Shaping a small binder against the single-stranded DNA-binding protein SsbB

An exposed β-strand poses a double chemical problem: its backbone needs hydrogen-bond partners, while the side chains around it mix greasy patches with charges that are costly to bury. Such a site appears here on SsbB, a single-stranded DNA-binding protein from Eubacteriales. All structures and outcomes below are computed, so they are plausible predictions that no experiment has checked.

Target sequence, possibly one domain of the protein: MLNEVILVGRLVDDPLTIKKPPESITLETIRGYKNGDGRYDSDFLEVKLWRGVSQTLMNQAHQGSLVTIKGRLEQHAANMEIIAEKVSLLDPYIR

Starting binder, 83 residues: GITKEQLEKILKFVRDLAKEIYEENPDLKYALQIVLYDPKDPDGLNIITLISDDEELLEEIKKELEKIYNSPNITYELYDIAN

The predicted pose of the binder on its target:
């Protein structure tokens, strides 16, 4: 069974303007192939937040922050959803 | 864009998260790490780690992704988290 996933992406949402506590966030991730212009296209992934997960992100992140999520995949009707169990800010770590 | 040194820091962080998952649930002992890294493109970074108790599932996923994404900028590593 595929039980857990770790994703790295950039926060699309602006923590200053998003309603709190958010039930989800959007991460920008890069597709693995270049388009006709020679650039990578982005996917915008909705990541649902398990209760209480968002607080650190909202206190410390900004729009465009590089973040890691640890979560699981759940099927809800015809859709697969990503449920974040932990969100970590990478920007200070890699400086 | 992200430098190679910064990438190595991110990958270490991600591996440490995988170890935390394994420590909390030792059945989840296999990881498939998929890294897109293109230093020539400021946006050329994507890291996904899939974690499972089923090594064969991860191997099959790796094979299917290699058919779809035949790129020198993408690396795939299937590993045992405990090792």
């Amino acid at each position: 069974m595929l039980n857990e996933v770790i994703l790295v992406g950039r926060l699309v949402d602006d923590p200053l303007t998003i309603k709190k506590p958010p039930e989800s966030i959007t991460l920008e991730t890069i597709r693995g192939y270049k388009n006709g212009d020679g650039r990578y296209d982005s996917d915008f992934l909705e990541v649902k937040l398990w209760r209480g997960v968002s607080q650190t992100l909202m206190n410390q992140a900004h729009q465009g922050s590089l973040v890691t999520i640890k979560g699981r995949l759940e099927q809800h009707a015809a859709n697969m959803e990503i449920i974040a169990e932990k969100v970590s800010l990478l920007d200070p770590y890699i400086r | 864009g992200i430098t190679k040194e910064q990438l190595e820091k991110i990958l270490k962080f991600v591996r440490d998260l995988a170890k935390e998952i394994y420590e909390e649930n030792p059945d989840l002992k296999y990881a498939l790490q998929i890294v897109l890294y293109d230093p020539k493109d400021p946006d050329g970074l994507n890291i996904i780690t899939l974690i499972s108790d089923d090594e064969e599932l991860l191997e099959e996923i790796k094979k299917e992704l290699e058919k779809i994404y035949n790129s020198p900028n993408i690396t795939y590593e299937l590993y045992d988290i405990a090792n």

The binder lays its second strand alongside the target's Asn3 to Val8. Its first helix covers the neighboring sheet and reaches the target's Tyr93 and Ile94, while its first strand and loops meet the target's Ile30 and Tyr40. Every swap is in the binder, and each mutant is made from, and compared with, the best design so far.

Is the Leu36→Phe + Asn46→Thr + Asn73→Tyr mutant a weaker or stronger partner for the target?

Result: Apparently neither, by prediction, so it is set aside. On the first strand, Phe36 keeps leucine's contacts with the target's Ile30 and Tyr40 and adds Gly32. On the second, Thr46 still hydrogen-bonds to the target's Ile30 backbone but leans on Thr29. Loop residue 73 loses its hydrogen bond to the target's Tyr40, so gains and losses may cancel.

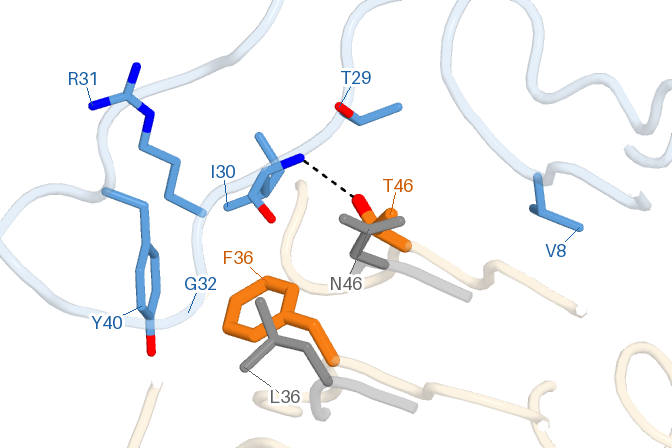
Leu36→Phe and Asn46→Thr near the target's Thr29, Ile30, Gly32 and Tyr40, with old side chains gray, new ones orange and target residues blue. Only one of the repeated predictions is pictured each time, with dashes for its possible hydrogen bonds; the text goes by what most predictions agree on, which may be fewer bonds.

If Leu28→His + Ile47→Trp + Thr49→Met + Ile51→Glu went into the binder, would the complex be more or less stable?

Result: Far less stable, the model predicts, with no reliable binding arrangement. Binder residues 47, 49 and 51 pair backbone to backbone with the target's Val8, Ile6, Asn3 and Glu4, while loop residue Leu28 touches Asn3. Removing β-branched side chains may loosen the strand, and Glu51 would face the target's like-charged Glu4, but no swap is isolated.

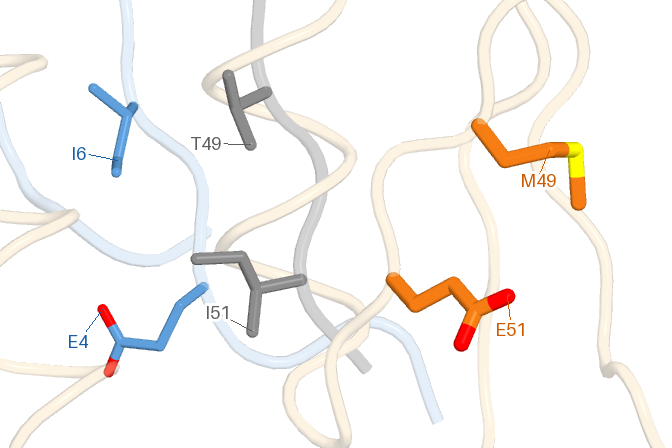
Ile51→Glu and Thr49→Met, overlaid on the earlier pose, beside the target's Glu4 and Ile6.

Does Leu50→Lys help or hurt?

Result: It is predicted to hurt badly, leaving the binder's placement uncertain. Leu50, on the pairing strand, rests against the target's Leu2. A charge probably fits poorly in this greasy spot.

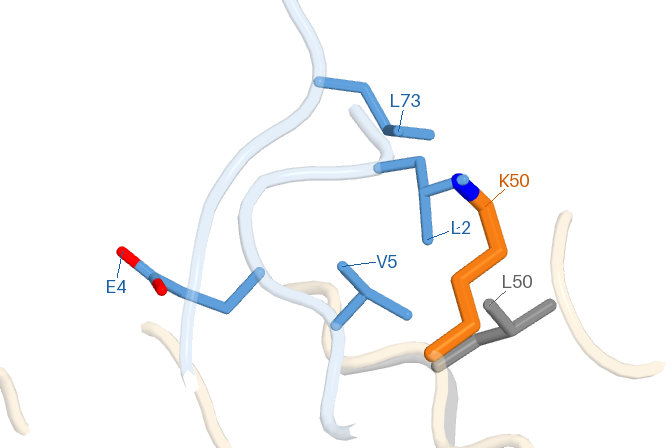
Leu50→Lys, overlaid on the earlier pose, near the target's Leu2 and Val5.

Is Ile10→Leu + Leu50→Phe + Leu57→Ile a weaker or stronger partner?

Result: Weaker, the prediction suggests. In the first helix, residue 10 keeps the target's Leu90 but loses Ile94, as does the binder's Lys9. In the second helix, residue 57 slips almost clear of the target's Met1. Phe50 adds the target's Val5 to Leu2, evidently without compensating. All three stay hydrophobic, so shape seems to matter too.

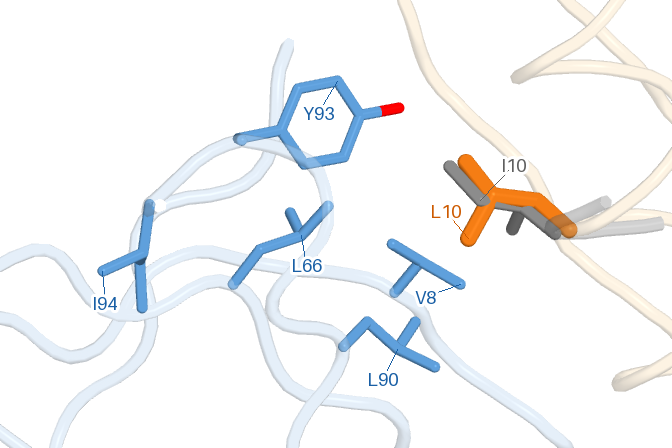
Ile10→Leu beside the target's Leu90, Tyr93 and Ile94.

With Asp38→Val in the binder, would the complex be more or less stable?

Result: Much less stable in the model, which finds no dependable docking. This loop aspartate forms a salt bridge with the target's Lys34 and a hydrogen bond with Tyr40. Valine can make neither, which likely explains the loss.

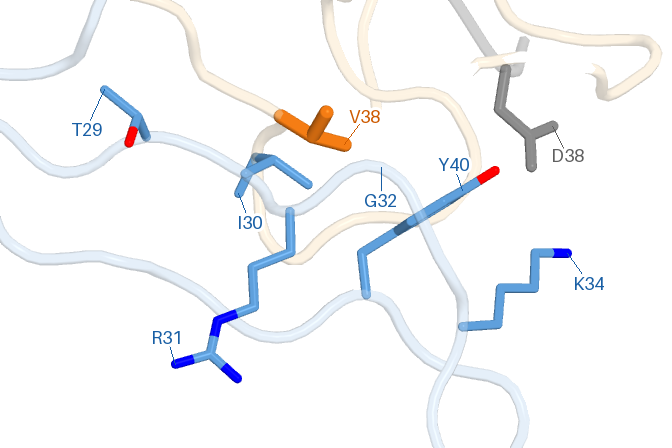
Asp38→Val, overlaid on the earlier pose, near the target's Lys34 and Tyr40.

Does Ile10→Arg + Ile48→Ala + Tyr69→His help or hurt?

Result: It is expected to hurt greatly, and no convincing complex emerges. Arg10 brings charge to a helix position that meets the target's Leu90 and Ile94. Ala48 shortens a strand side chain lying on the target's Leu7, and His69 replaces a loop ring against its Gly32 and Tyr33. Any of these could be responsible.

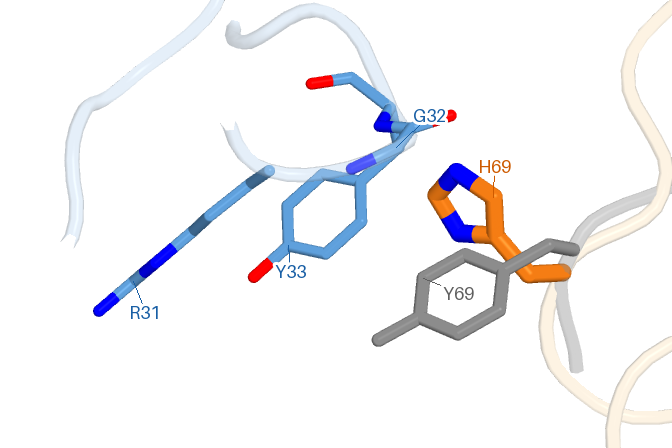
Tyr69→His, overlaid on the earlier pose, near the target's Gly32 and Tyr33.

Is Ile10→Asp + Leu17→Met + Ile47→Tyr a weaker or stronger partner?

Result: Far weaker, as computed, with no settled position on the target. Position 10 again receives a charge, now negative, beside hydrophobic target residues. However, the helix's Leu17, against the target's Ile6, Thr68 and Lys86, also changes, and a bulky ring replaces Ile47 at the target's Val8. The cause remains open.

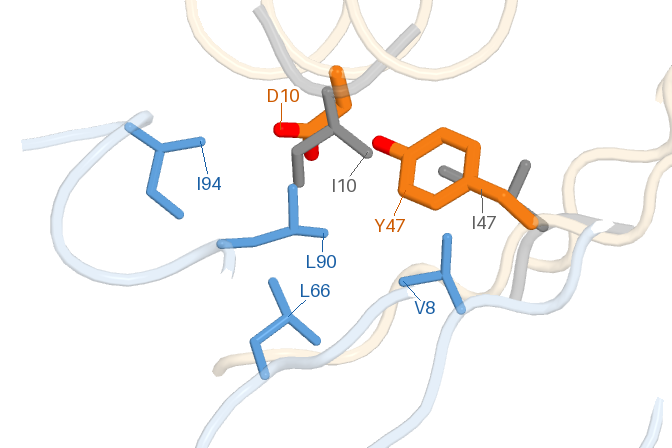
Ile47→Tyr and Ile10→Asp, overlaid on the earlier pose, with the target's Val8, Leu90 and Ile94.

If the binder carried Lys9→Pro + Glu24→Asp + Leu36→Met + Asp53→Asn, would the complex be more or less stable?

Result: Far less stable by prediction, and its geometry is unresolved. Proline could disrupt the first helix where Lys9 meets the target's Ile94 and the Arg95 backbone. The shorter Asp24 might miss glutamate's salt bridge to the target's Lys70. Met36 alters the contact with the target's Ile30 and Tyr40, while loop residue Asp53 only grazed the target. Proline is a reasonable but unproven suspect.

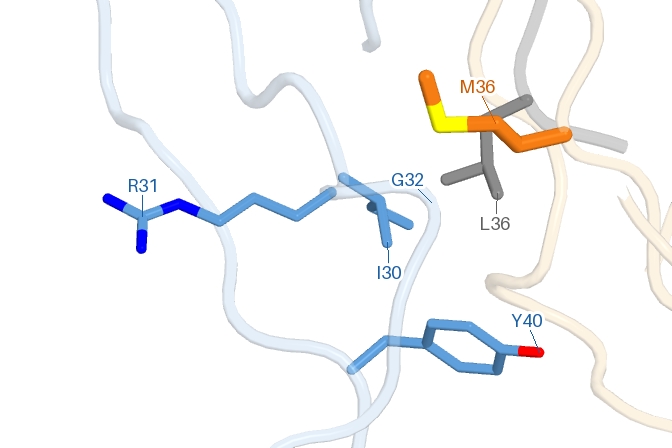
Leu36→Met near the target's Ile30 and Tyr40.

Does Ile48→Thr help or hurt?

Result: It helps, the model predicts, and becomes the best design so far. Both side chains sit on the target's Leu7, so the contacts do not explain the gain. Threonine does retain the β-branching that suits a strand, while being smaller and more polar.

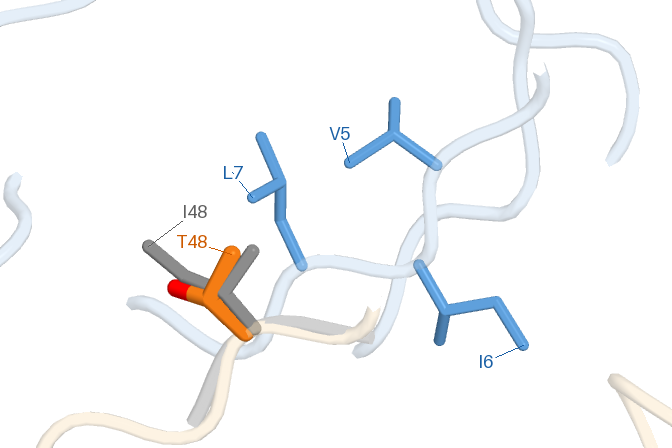
Ile48→Thr beside the target's Val5, Ile6 and Leu7.

Is Gln6→Asn a weaker or stronger partner?

Result: Weaker, according to the model, so it is not kept. The shorter amide in the first helix still touches the target's Ile94 and adds a hydrogen bond to its backbone. Contacts also appear at the target's Met1 and Leu2. These apparent gains leave the decline unexplained.

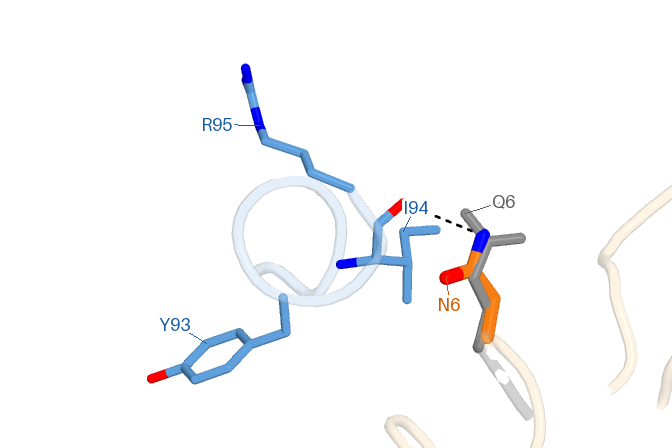
Gln6→Asn near the target's Tyr93, Ile94 and Arg95.

Would Leu36→Phe + Gly44→Leu + Asn46→Thr + Ile68→Lys make the complex more or less stable?

Result: More stable, by prediction, and all four swaps are carried forward. Loop residue Gly44 hardly reached the target's Tyr40, whereas leucine covers both it and Ile30. Phe36 and Thr46 again add the target's Gly32 and Thr29. Residue 68, in the second helix, makes no lasting target contact either way. Fuller hydrophobic cover may outweigh the loss of the binder's Asp38 salt bridge to the target's Lys34, though no single swap can claim the gain.

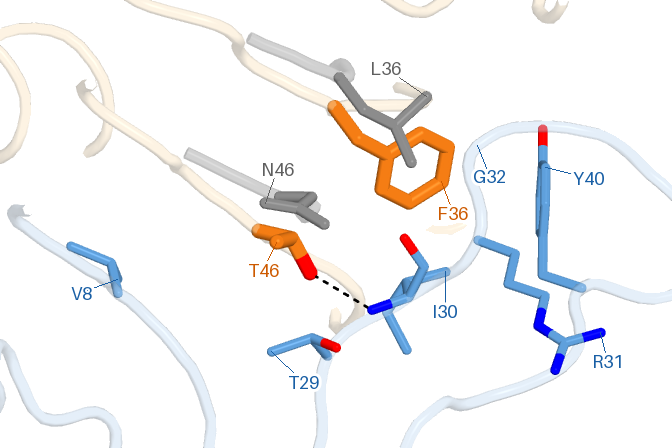
Leu36→Phe and Asn46→Thr with the target's Thr29, Ile30, Gly32 and Tyr40.

Does Gln6→Asn + Lys9→Glu + Phe13→Val help or hurt?

Result: It is predicted to help, and is now the best design so far. All three lie in the first helix. Asn6 hydrogen-bonds to the backbone of the target's Tyr93 instead of Ile94, and Glu9 rests on Tyr93 as lysine did. Val13 keeps that ring but gives up the target's Thr68, Ser88 and Leu90. Elsewhere, the binder gains contacts with the target's Ile6, Val8 and Lys70, so a smaller residue 13 may let it settle differently. Asn6 alone was unfavorable earlier, suggesting that context matters.

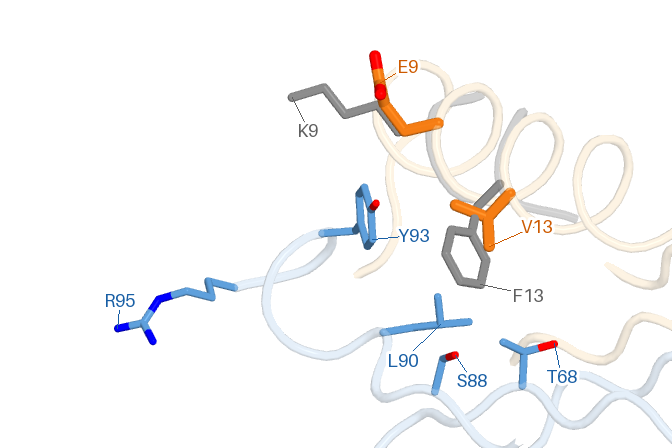
Phe13→Val and Lys9→Glu near the target's Thr68, Ser88, Leu90 and Tyr93.

Is Glu20→Asp + Glu24→Ile + Asp43→Gly a weaker or stronger partner?

Result: Much weaker, the prediction indicates. The helix's Glu20 forms salt bridges with the target's Lys70 and Lys86, but Asp20 holds neither, probably because it is too short. Residue 24 loses a marginal contact with the target's Lys70, and loop residue 43 loses its backbone hydrogen bond to the target's Arg10. Binder residues 6, 9 and 13 also let go of the target's Tyr93.

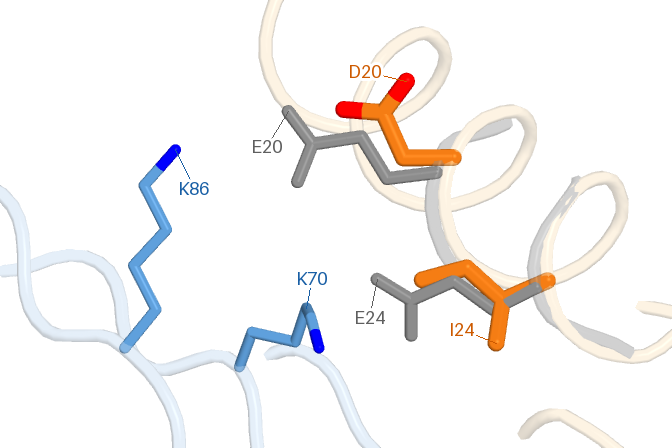
Glu20→Asp and Glu24→Ile with the target's Lys70 and Lys86.

If Asp38→Met + Asn73→Phe + Ile74→Asn went in, would the complex be more or less stable?

Result: Far less stable in the model, with no trustworthy fit. The binder's Asp38 and Asn73 both hydrogen-bond to the target's Tyr40, which their hydrophobic replacements are poorly equipped to do. Ile74, on the third strand, had rested against the target's Gly32. Since a mutant lacking Asn73 held level earlier, Asp38 may be the more important partner.

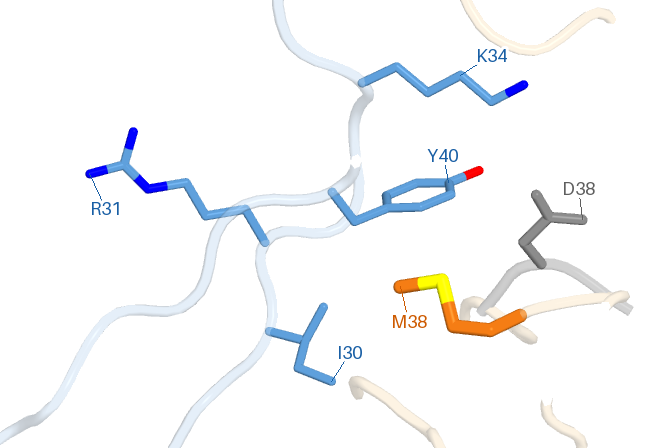
Asp38→Met, overlaid on the earlier pose, near the target's Lys34 and Tyr40.

Does Ile2→Val help or hurt?

Result: It hurts badly, as modelled. Near the binder's N-terminus, Ile2 only brushes the target's Arg10, Leu66 and Ile94. Valine rests on Ile94, while the binder's Leu45 loses the target's Val8. These small shifts hardly account for so large a drop.

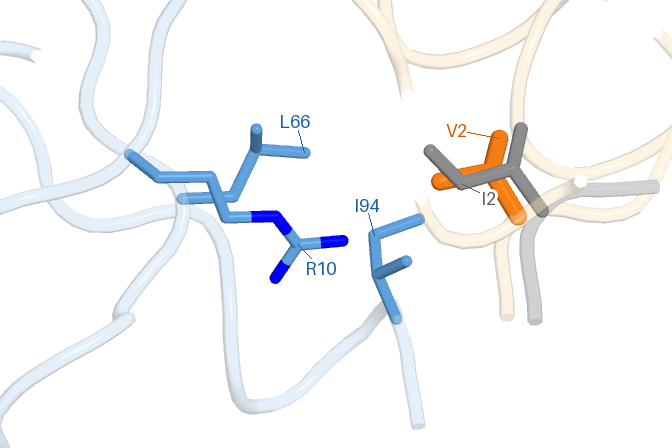
Ile2→Val near the target's Arg10, Leu66 and Ile94.

Is Ile2→Asn + Leu50→Phe + Ser52→Ile a weaker or stronger partner?

Result: Far weaker, by prediction. Asn2 makes no lasting target contact, and Phe50 trades the target's Leu2 for Val5. At the strand's end, Ile52 touches the target's Met1 and Asn3 but lacks serine's hydrogen bond to the Met1 backbone. The first helix again releases the target's Tyr93. Changing Ile2 alone was already costly, so the strand swaps need not be the cause.

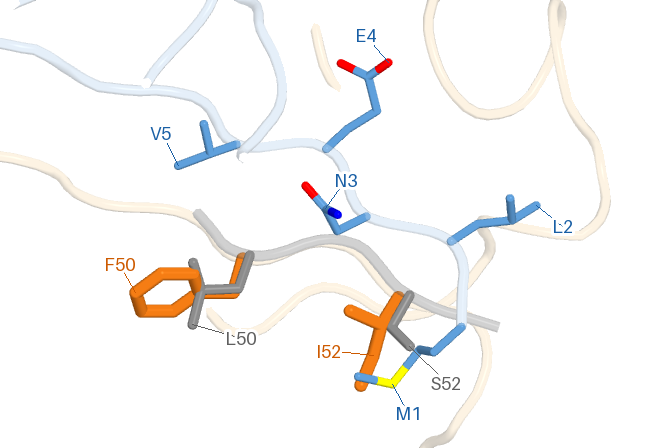
Ser52→Ile and Leu50→Phe beside the target's Met1 through Val5.

The best design overall carries Gln6→Asn + Lys9→Glu + Phe13→Val + Leu36→Phe + Gly44→Leu + Asn46→Thr + Ile48→Thr + Ile68→Lys. It is predicted to be a far better partner than the starting binder, and its interface is modelled with confidence.

Final sequence: GITKENLEEILKVVRDLAKEIYEENPDLKYALQIVFYDPKDPDLLTITTLISDDEELLEEIKKELEKKYNSPNITYELYDIAN

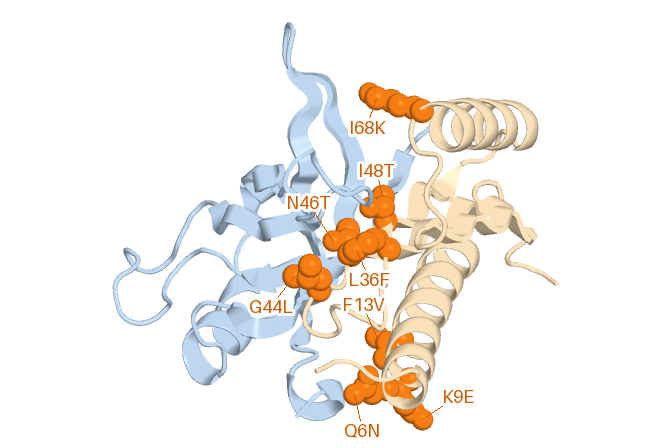
The whole final complex, with the target pale blue, the binder pale orange and side chains that differ from the start as orange spheres.

The predictions favor a binder that pairs a β-branched strand, here Ile47, Thr48, Thr49 and Ile51, with the target's Asn3 to Val8, and sets Leu50 against the target's Leu2. Around the target's Ile30 and Tyr40, they favor hydrophobic cover from binder positions 36 and 44, with Asp38 supplying a hydrogen bond. The binder's first helix does best with aliphatic residues at 14, 17 and 21 over the target's Ile6, a full-length Glu20 reaching its Lys70 and Lys86, and Asn6, Glu9, Ile10 and Val13 together around its Tyr93.

The same predictions argue against lysine at binder position 50, a hydrophobic residue at 38 and replacing Ile2, despite its slight contact. Less certainly, because these came with other swaps, they disfavor charge at 10, proline at 9, a shorter acid at 20, and large rings at 47 or 50.